Engineer: The starting design is a nanobody against a MalT-like TPR region domain-containing protein from Allomeiothermus silvanus.

Target: MKAAQTLQKALRLLERGQWNSALEELRLAIHYAGRENDLVTEVQARVALGGALLSAPFASMQQGSRALPLREARIQLEQALKLAAGLEDQDLVRAEVSRAHELLGALPQT

Starting design: EVQLVESGGGVVQPGGSLRLSCVASRIIYNIKFMAWYRQTPGNQRDWLATIKRSGSTDYADSVKGRFTVSRDNAKNTVYLQMNSLRPEDTALYYCRDSDNGYWGQGTLVTVSS

A model of the two together, with the target as the first chain:
């Protein structure tokens, strides 16, 4: 499936530290997952994107630019949890749900 | 987040045309993937077309050659031009901010024979 293949490519890019390319492939994986109705891959890709947006290379950005990645990360993680809650077999994304909660817990509270 | 409002749905004869609009509450230029989907009762939403921020497009095989997606960033609007409509195109049509997973309320298209 194109979504799952694109996600795997994105994850390899993250492992190699190719952040800009990885973000692009993650957004593409999310897009393909939506068109394929592949909810499991969509959850996985959105959690990976949320995590990537919060990673150390983004934390070195100026304070003004940091606000946009943090806002997007929150959106991606919350949407992933919403999708996960609607799955018939939620065990398929248990690790991603745990990761999303962990990442959201690390964000500033308001 | 973005609010999306679809319009332009209605009743049309087979072979007819309709143009759907999707107006966004915020600037859509920063949204990389805007998409159109449709849904019939009891079924999943089916992807139809995507337009990237760059203007490049992609289509489901079932609508390629008949449907055209476009965007007007100045009006914060995405369009779906539907030609050569068939009874099988009868559905509730949704606009989507695919980047963030936001949906509009849908606009109904009925193609009656």
């Amino acid at each position: 499936m194109k979504a799952a293949q694109t996600l795997q490519k994105a994850l390899r890019l993250l492992e190699r530290g190719q952040w800009n390319s990885a973000l692009e492939e993650l957004r593409l994986a999310i897009h393909y997952a939506g068109r394929e109705n592949d909810l499991v891959t969509e959850v996985q890709a959105r959690v990976a994107l949320g995590g990537a947006l919060l990673s150390a290379p983004f934390a070195s950005m100026q304070q003004g630019s940091r606000a946009l990645p943090l806002r997007e990360a929150r959106i991606q993680l919350e949407q992933a949890l919403k999708l996960a809650a609607g799955l018939e077999d939620q065990d398929l994304v248990r690790a991603e749900v745990s990761r999303a909660h962990e990442l959201l817990g690390a964000l500033p509270q308001t | 987040e973005v609010q999306l409002v679809e319009s332009g749905g209605g009743v049309v004869q087979p072979g007819g045309s309709l143009r759907l609009s999707c107006v966004a509450s915020r600037i859509i230029y920063n949204i990389k993937f805007m998409a159109w989907y449709r849904q019939t009762p009891g079924n999943q939403r089916d992807w139809l077309a995507t337009i990237k921020r760059s203007g490049s497009t992609d289509y489901a095989d079932s609508v390629k050659g008949r449907f055209t997606v476009s965007r007007d960033n100045a009006k914060n609007t995405v369009y779906l031009q539907m030609n050569s409509l068939r009874p099988e195109d009868t559905a509730l049509y949704y606009c989507r901010d695919s980047d963030n997973g936001y949906w509009g309320q849908g606009t109904l298209v009925t193609v009656s024979s």

How does it sit?

Analyst: Every structure and outcome here reflects a computed picture of the interface, not an experiment. Numbering runs sequentially along each chain, without an antibody scheme.

The nanobody lies against a mostly helical surface. Its Phe33 in CDR1 rests on target Leu28 and His31, and its Thr50 in CDR2 also meets His31. Binder Lys32, Asp58 and Arg96 form salt bridges with target Glu24, Arg35 and Glu42, respectively. Framework residues Tyr37, Gln44, Arg45 and Trp47 cover target Gly34, Arg35 and Asn37. In CDR3, Ser98, Asp99 and Asn100 make backbone hydrogen bonds to target Arg46, Gln76 and Gln79. Like charges also meet, with binder Arg26 near target Arg71 and binder Arg96 near target Arg46.

Engineer: What happens with Asn100→Gln and Gly101→Ile in the binder's CDR3?

Analyst: The pair underperforms badly in silico. Originally, Asn100 lies against target Ile75 and bonds to Gln79, while Gly101 grazes Arg46 and Gln79. The variant has no reliable placement. Added bulk may crowd the loop, but either swap could be responsible.

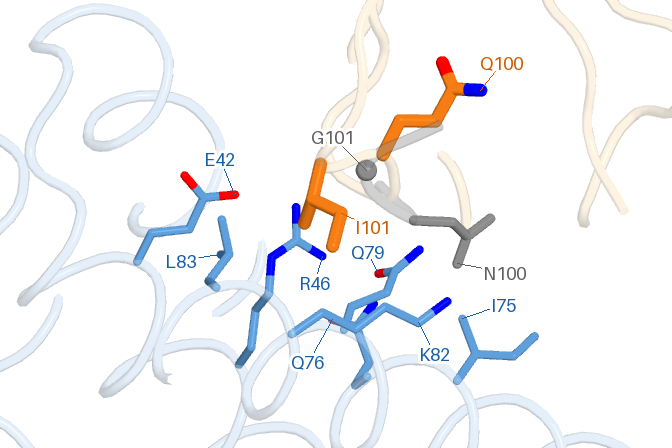
Asn100→Gln and Gly101→Ile near target Arg46, Ile75 and Gln79, with old side chains gray, new ones orange and target residues blue. The close-ups each come from a single predicted structure, whose polar contacts are dashed; a bond that most other predictions lack is treated as absent in the text.

Engineer: How about Ser98→Trp with Tyr102→His, in the same loop?

Analyst: The predicted effect is strongly negative. Ser98 has a backbone bond to target Arg46, and Tyr102 only brushes Ile75 and Gln79. After the swaps, the pose is too uncertain to assign contacts. Tryptophan may be too large here, though this step doesn't isolate it.

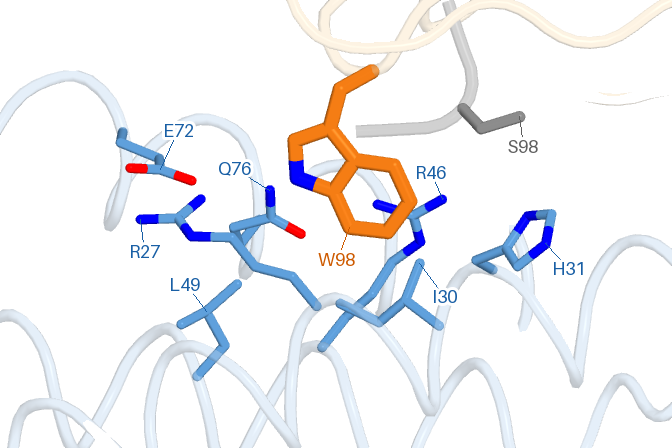
Ser98→Trp, overlaid on the earlier pose, near target Arg27, Ile30, His31 and Arg46.

Engineer: And Lys32→Arg in CDR1 with Ser98→Tyr?

Analyst: Together they are predicted to diminish binding sharply, so the start remains the working design. Arginine could in principle keep lysine's salt bridge to target Glu24, while tyrosine puts a ring where serine meets Arg46. No dependable pose emerges to check either idea.

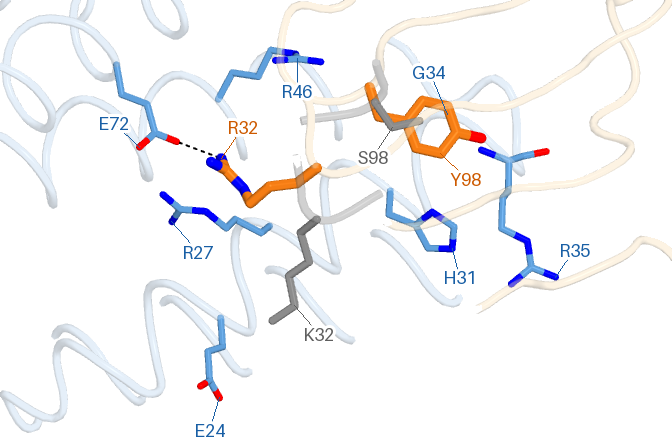
Lys32→Arg and Ser98→Tyr with target Glu24, His31 and Arg46.

Engineer: What about Lys32→Glu with Ser98→Asp?

Analyst: This outperforms the start in silico and becomes the working design. Binder position 32 loses its salt bridge to target Glu24 and finds no lasting partner. Asp98 keeps the backbone bond to target Arg46 and adds a hydrogen bond to His31. A short carboxylate plausibly suits a spot between histidine and arginine, although the pair shares the credit.

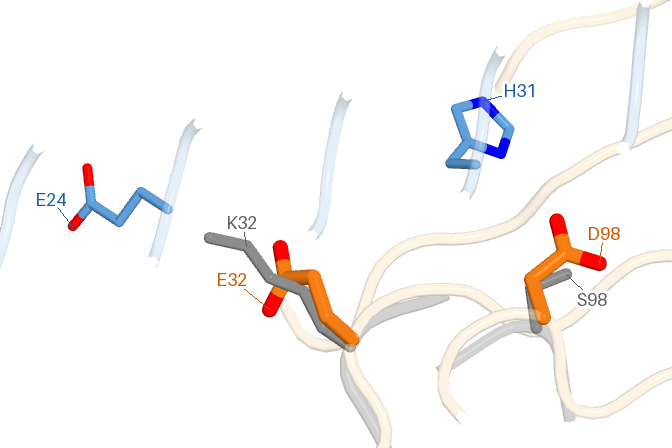
Lys32→Glu and Ser98→Asp with target Glu24 and His31.

Engineer: From there, what do Asn100→Val and Tyr102→His do?

Analyst: They underperform by a wide margin in silico. Val100 still touches target Ile75 and gains a backbone bond to Arg46, but asparagine's bonds to Gln76 and Gln79 disappear. His102 loses tyrosine's light contacts, and the working design's backbone bond from Gly101 to target Gln79 goes too. That thinner polar network may explain the drop.

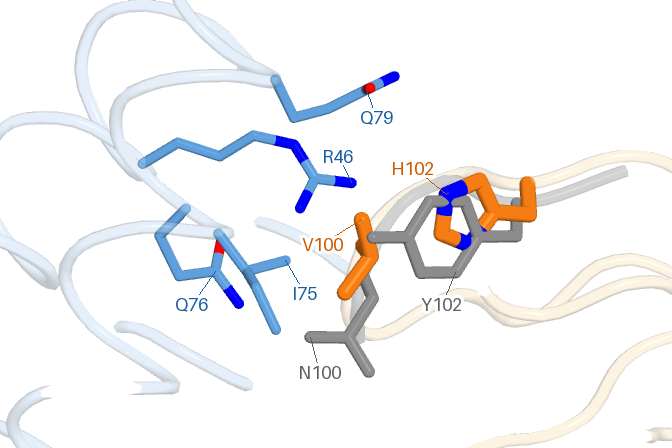
Asn100→Val and Tyr102→His with target Arg46, Ile75, Gln76 and Gln79.

Engineer: What does Gly101→Ser do alone?

Analyst: It is predicted to diminish binding greatly. Glycine bonds through its backbone to target Gln79, whereas the serine variant cannot be placed with confidence. Since even a small side chain is costly, the loop probably needs glycine's compactness or its unusual backbone angles.

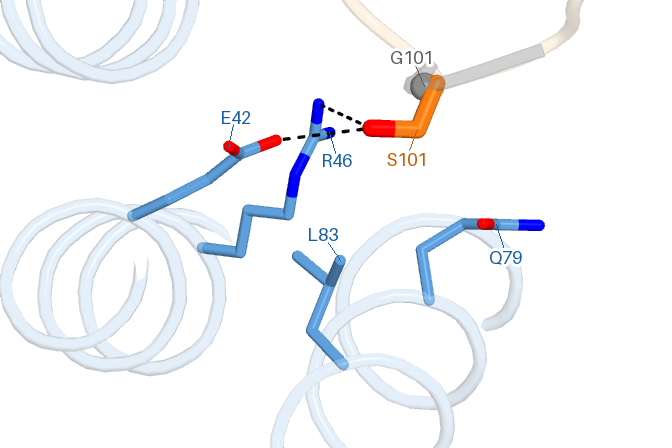
Gly101→Ser with target Glu42, Arg46, Gln79 and Leu83.

Engineer: And Tyr102→Ser?

Analyst: The predicted effect is negative. Tyrosine only skims target Ile75 and Gln79, and serine holds no steady contact. Elsewhere, binder Asn100 and Gly101 lose their backbone bonds to Gln79, and binder Arg45 loses its bond to target Asn37. Position 102 may therefore help to position its neighbours.

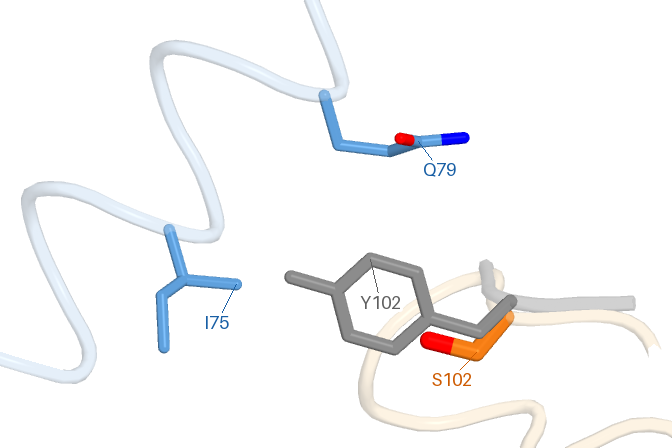
Tyr102→Ser with target Ile75 and Gln79.

Engineer: How do Phe33→Tyr in CDR1 and Asp99→Ser in CDR3 fare?

Analyst: The predicted effect is about neutral, and neither is carried forward. Tyr33 covers target Arg27, Leu28 and His31 as phenylalanine does in the working design. Ser99 keeps the backbone bonds to target Arg46 and Gln76. Both swaps look tolerated, though opposing effects could cancel.

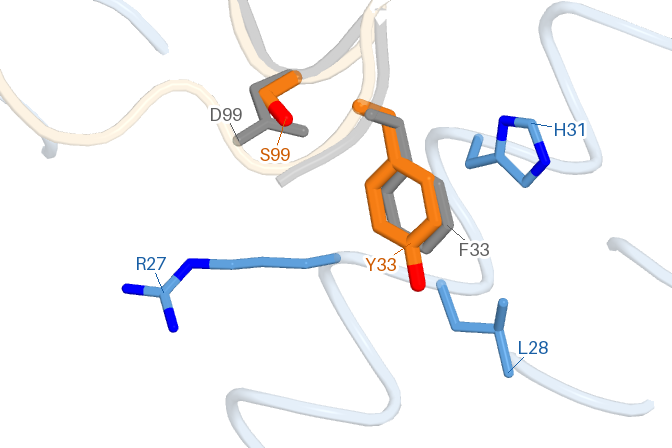
Phe33→Tyr and Asp99→Ser with target Arg27, Leu28 and His31.

Engineer: What comes of Asp98→Leu?

Analyst: It underperforms heavily in silico. Leucine retains the backbone bond to target Arg46 and leans on His31, but cannot replace aspartate's hydrogen bond to that histidine. Binder Phe33 also loses touch with target Arg27 and Leu28. This suggests that position 98 needs a polar partner for His31, with nonpolar packing a poor substitute.

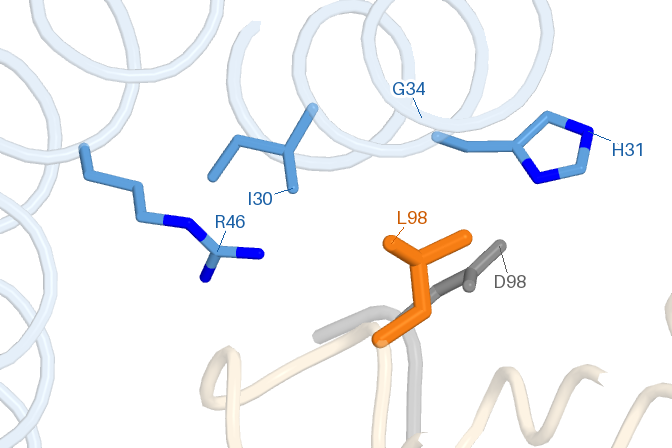
Asp98→Leu with target Ile30, His31, Gly34 and Arg46.

Engineer: And Phe33→Leu?

Analyst: A large loss of binding is predicted. The phenyl ring spans target Arg27, Leu28 and His31, and with leucine there is no trustworthy pose. Hydrophobicity alone seems insufficient, perhaps because a branched side chain cannot cover the helix as a flat ring does.

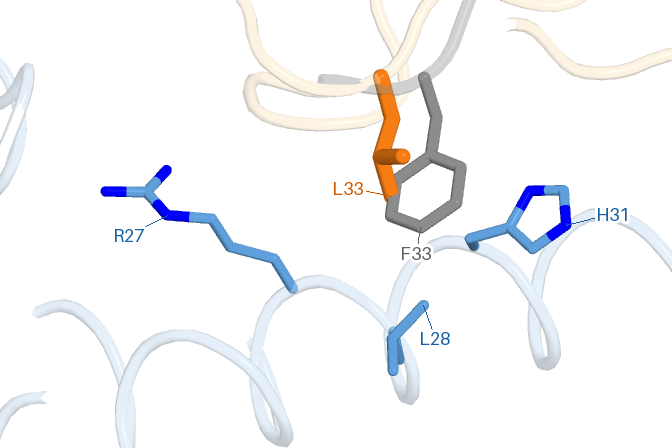
Phe33→Leu with target Arg27, Leu28 and His31.

Engineer: What about Asp99→Asn?

Analyst: It underperforms the working design in silico. Asparagine removes the negative charge, keeps the backbone bonds to target Arg46 and Gln76, and adds a hydrogen bond to Glu72. The contacts don't explain the decline, and an extra hydrogen bond evidently guarantees nothing.

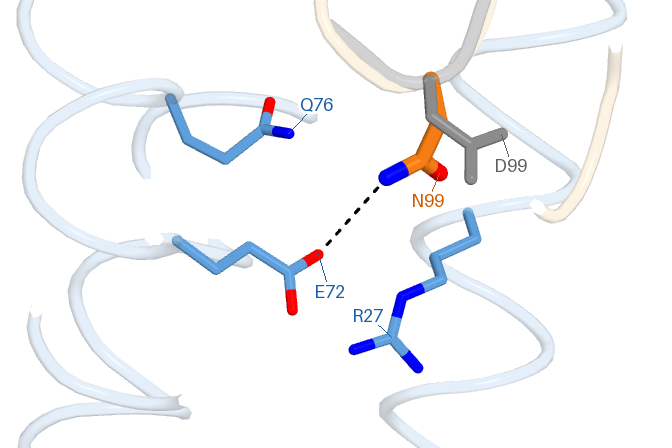
Asp99→Asn with target Arg27, Glu72 and Gln76.

Engineer: And Asp99→Leu?

Analyst: This swap is predicted to boost binding, and it joins the working design. The backbone bonds to target Arg46 and Gln76 persist, while the side chain now nestles against Arg27 and Ile30. Isoleucine and the carbon stretch of arginine offer nonpolar surface, which likely suits leucine. The gain comes despite binder Gly101 losing its bond to target Gln79.

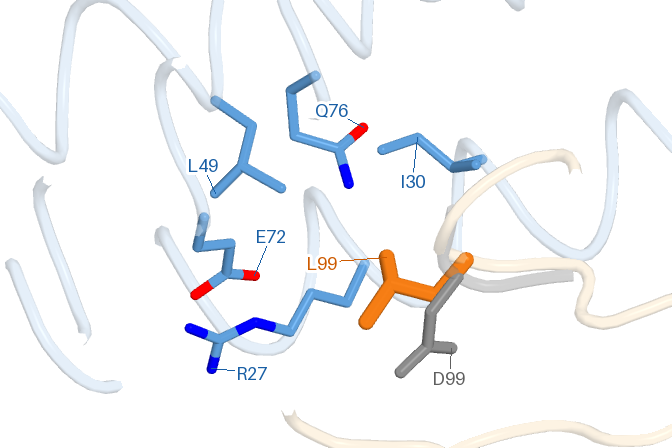
Asp99→Leu with target Arg27, Ile30, Leu49, Glu72 and Gln76.

Engineer: What does the reversal Glu32→Lys do?

Analyst: Predicted binding is essentially unchanged, so Glu32 stays. Lysine restores the salt bridge to target Glu24 where glutamate has no stable contact, but that bridge apparently adds little. This points to Asp98 as the likely source of the earlier paired gain.

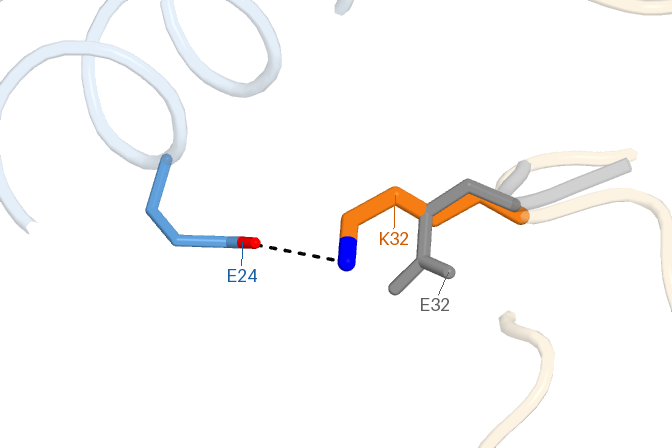
Glu32→Lys with target Glu24.

Engineer: How does Tyr102→Arg fare?

Analyst: The predicted effect is positive, and Arg102 enters the working design. Tyrosine brushes target Ile75 and Gln79, while arginine brushes only Gln79. Binder Gly101 regains its backbone bond to Gln79, as Asn100 gives up its own and its packing against Ile75. The loop may settle differently, but these contacts offer no clear cause.

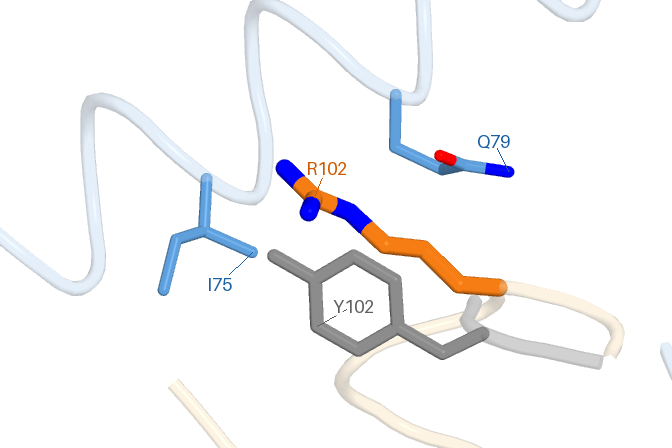
Tyr102→Arg with target Ile75 and Gln79.

Engineer: What happens with Phe33→Gln?

Analyst: It underperforms severely in silico. The ring lying across target Arg27, Leu28 and His31 gives way to a flexible polar side chain, and the binder's placement becomes uncertain. Alongside the leucine and tyrosine steps, this suggests that the patch wants an aromatic ring.

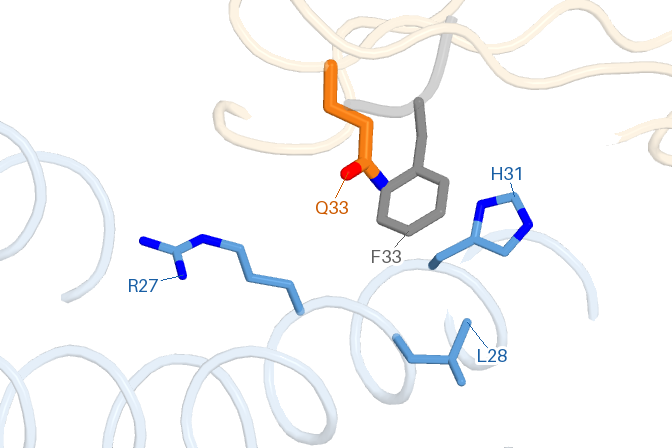
Phe33→Gln with target Arg27, Leu28 and His31.

Engineer: And Thr50→Tyr in CDR2 with Leu99→Phe?

Analyst: The pair is predicted to diminish binding steeply. Thr50 sits against target His31, and Leu99 against Arg27 and Ile30. With both enlarged, no convincing pose remains. Either ring might overfill its space, and the step cannot say which.

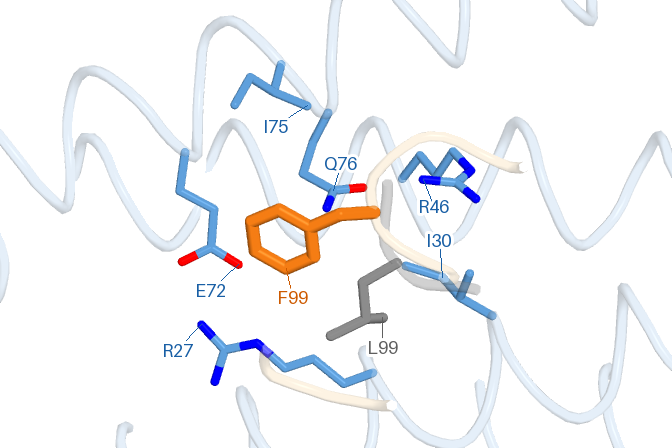
Leu99→Phe with target Arg27, Ile30, Arg46 and Gln76.

Engineer: What about Asp98→Ser with Leu99→Thr?

Analyst: The predicted effect is large and negative. The backbone bonds to target Arg46 and Gln76 survive, but Ser98 lacks the hydrogen bond to His31, and Thr99 lacks the packing against Arg27 and Ile30. Binder Asn30, Tyr37 and Asn100 gain contacts with target Glu72, Gly34 and Ile75, respectively, which apparently fail to compensate.

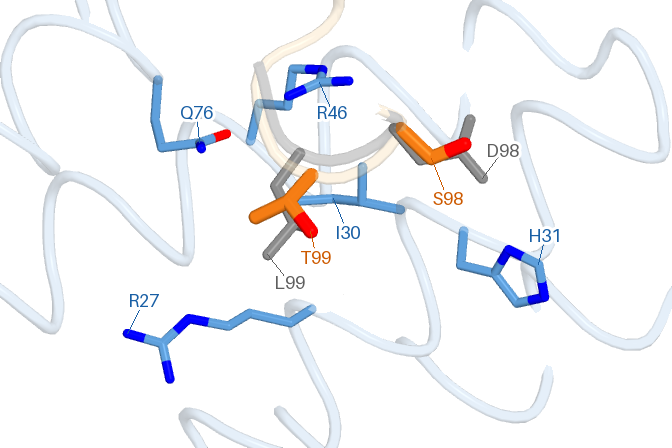
Asp98→Ser and Leu99→Thr with target Arg27, Ile30, His31, Arg46 and Gln76.

Engineer: Which design comes out best overall?

Analyst: The one carrying Lys32→Glu, Ser98→Asp, Asp99→Leu and Tyr102→Arg. It far outperforms the start in silico, and its interface is predicted with confidence.

Final design: EVQLVESGGGVVQPGGSLRLSCVASRIIYNIEFMAWYRQTPGNQRDWLATIKRSGSTDYADSVKGRFTVSRDNAKNTVYLQMNSLRPEDTALYYCRDDLNGRWGQGTLVTVSS

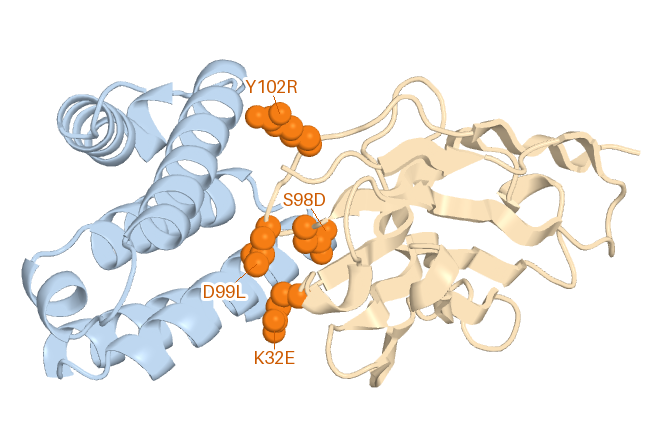
The whole final complex, with the target pale blue, the binder pale orange and side chains that differ from the start as orange spheres.

Engineer: So what does this target want from a binder?

Analyst: The predictions favor close coverage of the target helix from Arg27 to His31. That means an aromatic ring at binder position 33, aspartate at 98 to hydrogen-bond with His31, and leucine at 99 against Arg27 and Ile30. They also favor glycine at 101, within a CDR3 whose backbone bonds to target Arg46, Gln76 and Gln79. Arginine does best among the residues tried at 102, perhaps indirectly, while 32 accepts lysine or glutamate.

Around that core, binder Asp58 and Arg96 keep their salt bridges to target Arg35 and Glu42, and the framework meets Arg35 and Asn37, though no swap tests those binder residues.

The predictions argue against leucine or glutamine at binder position 33, leucine at 98, asparagine at 99, and serine at 101 or 102. Large rings at 50, 98 or 99 and replacements for Asn100 also look unfavorable, but that evidence comes only from paired swaps.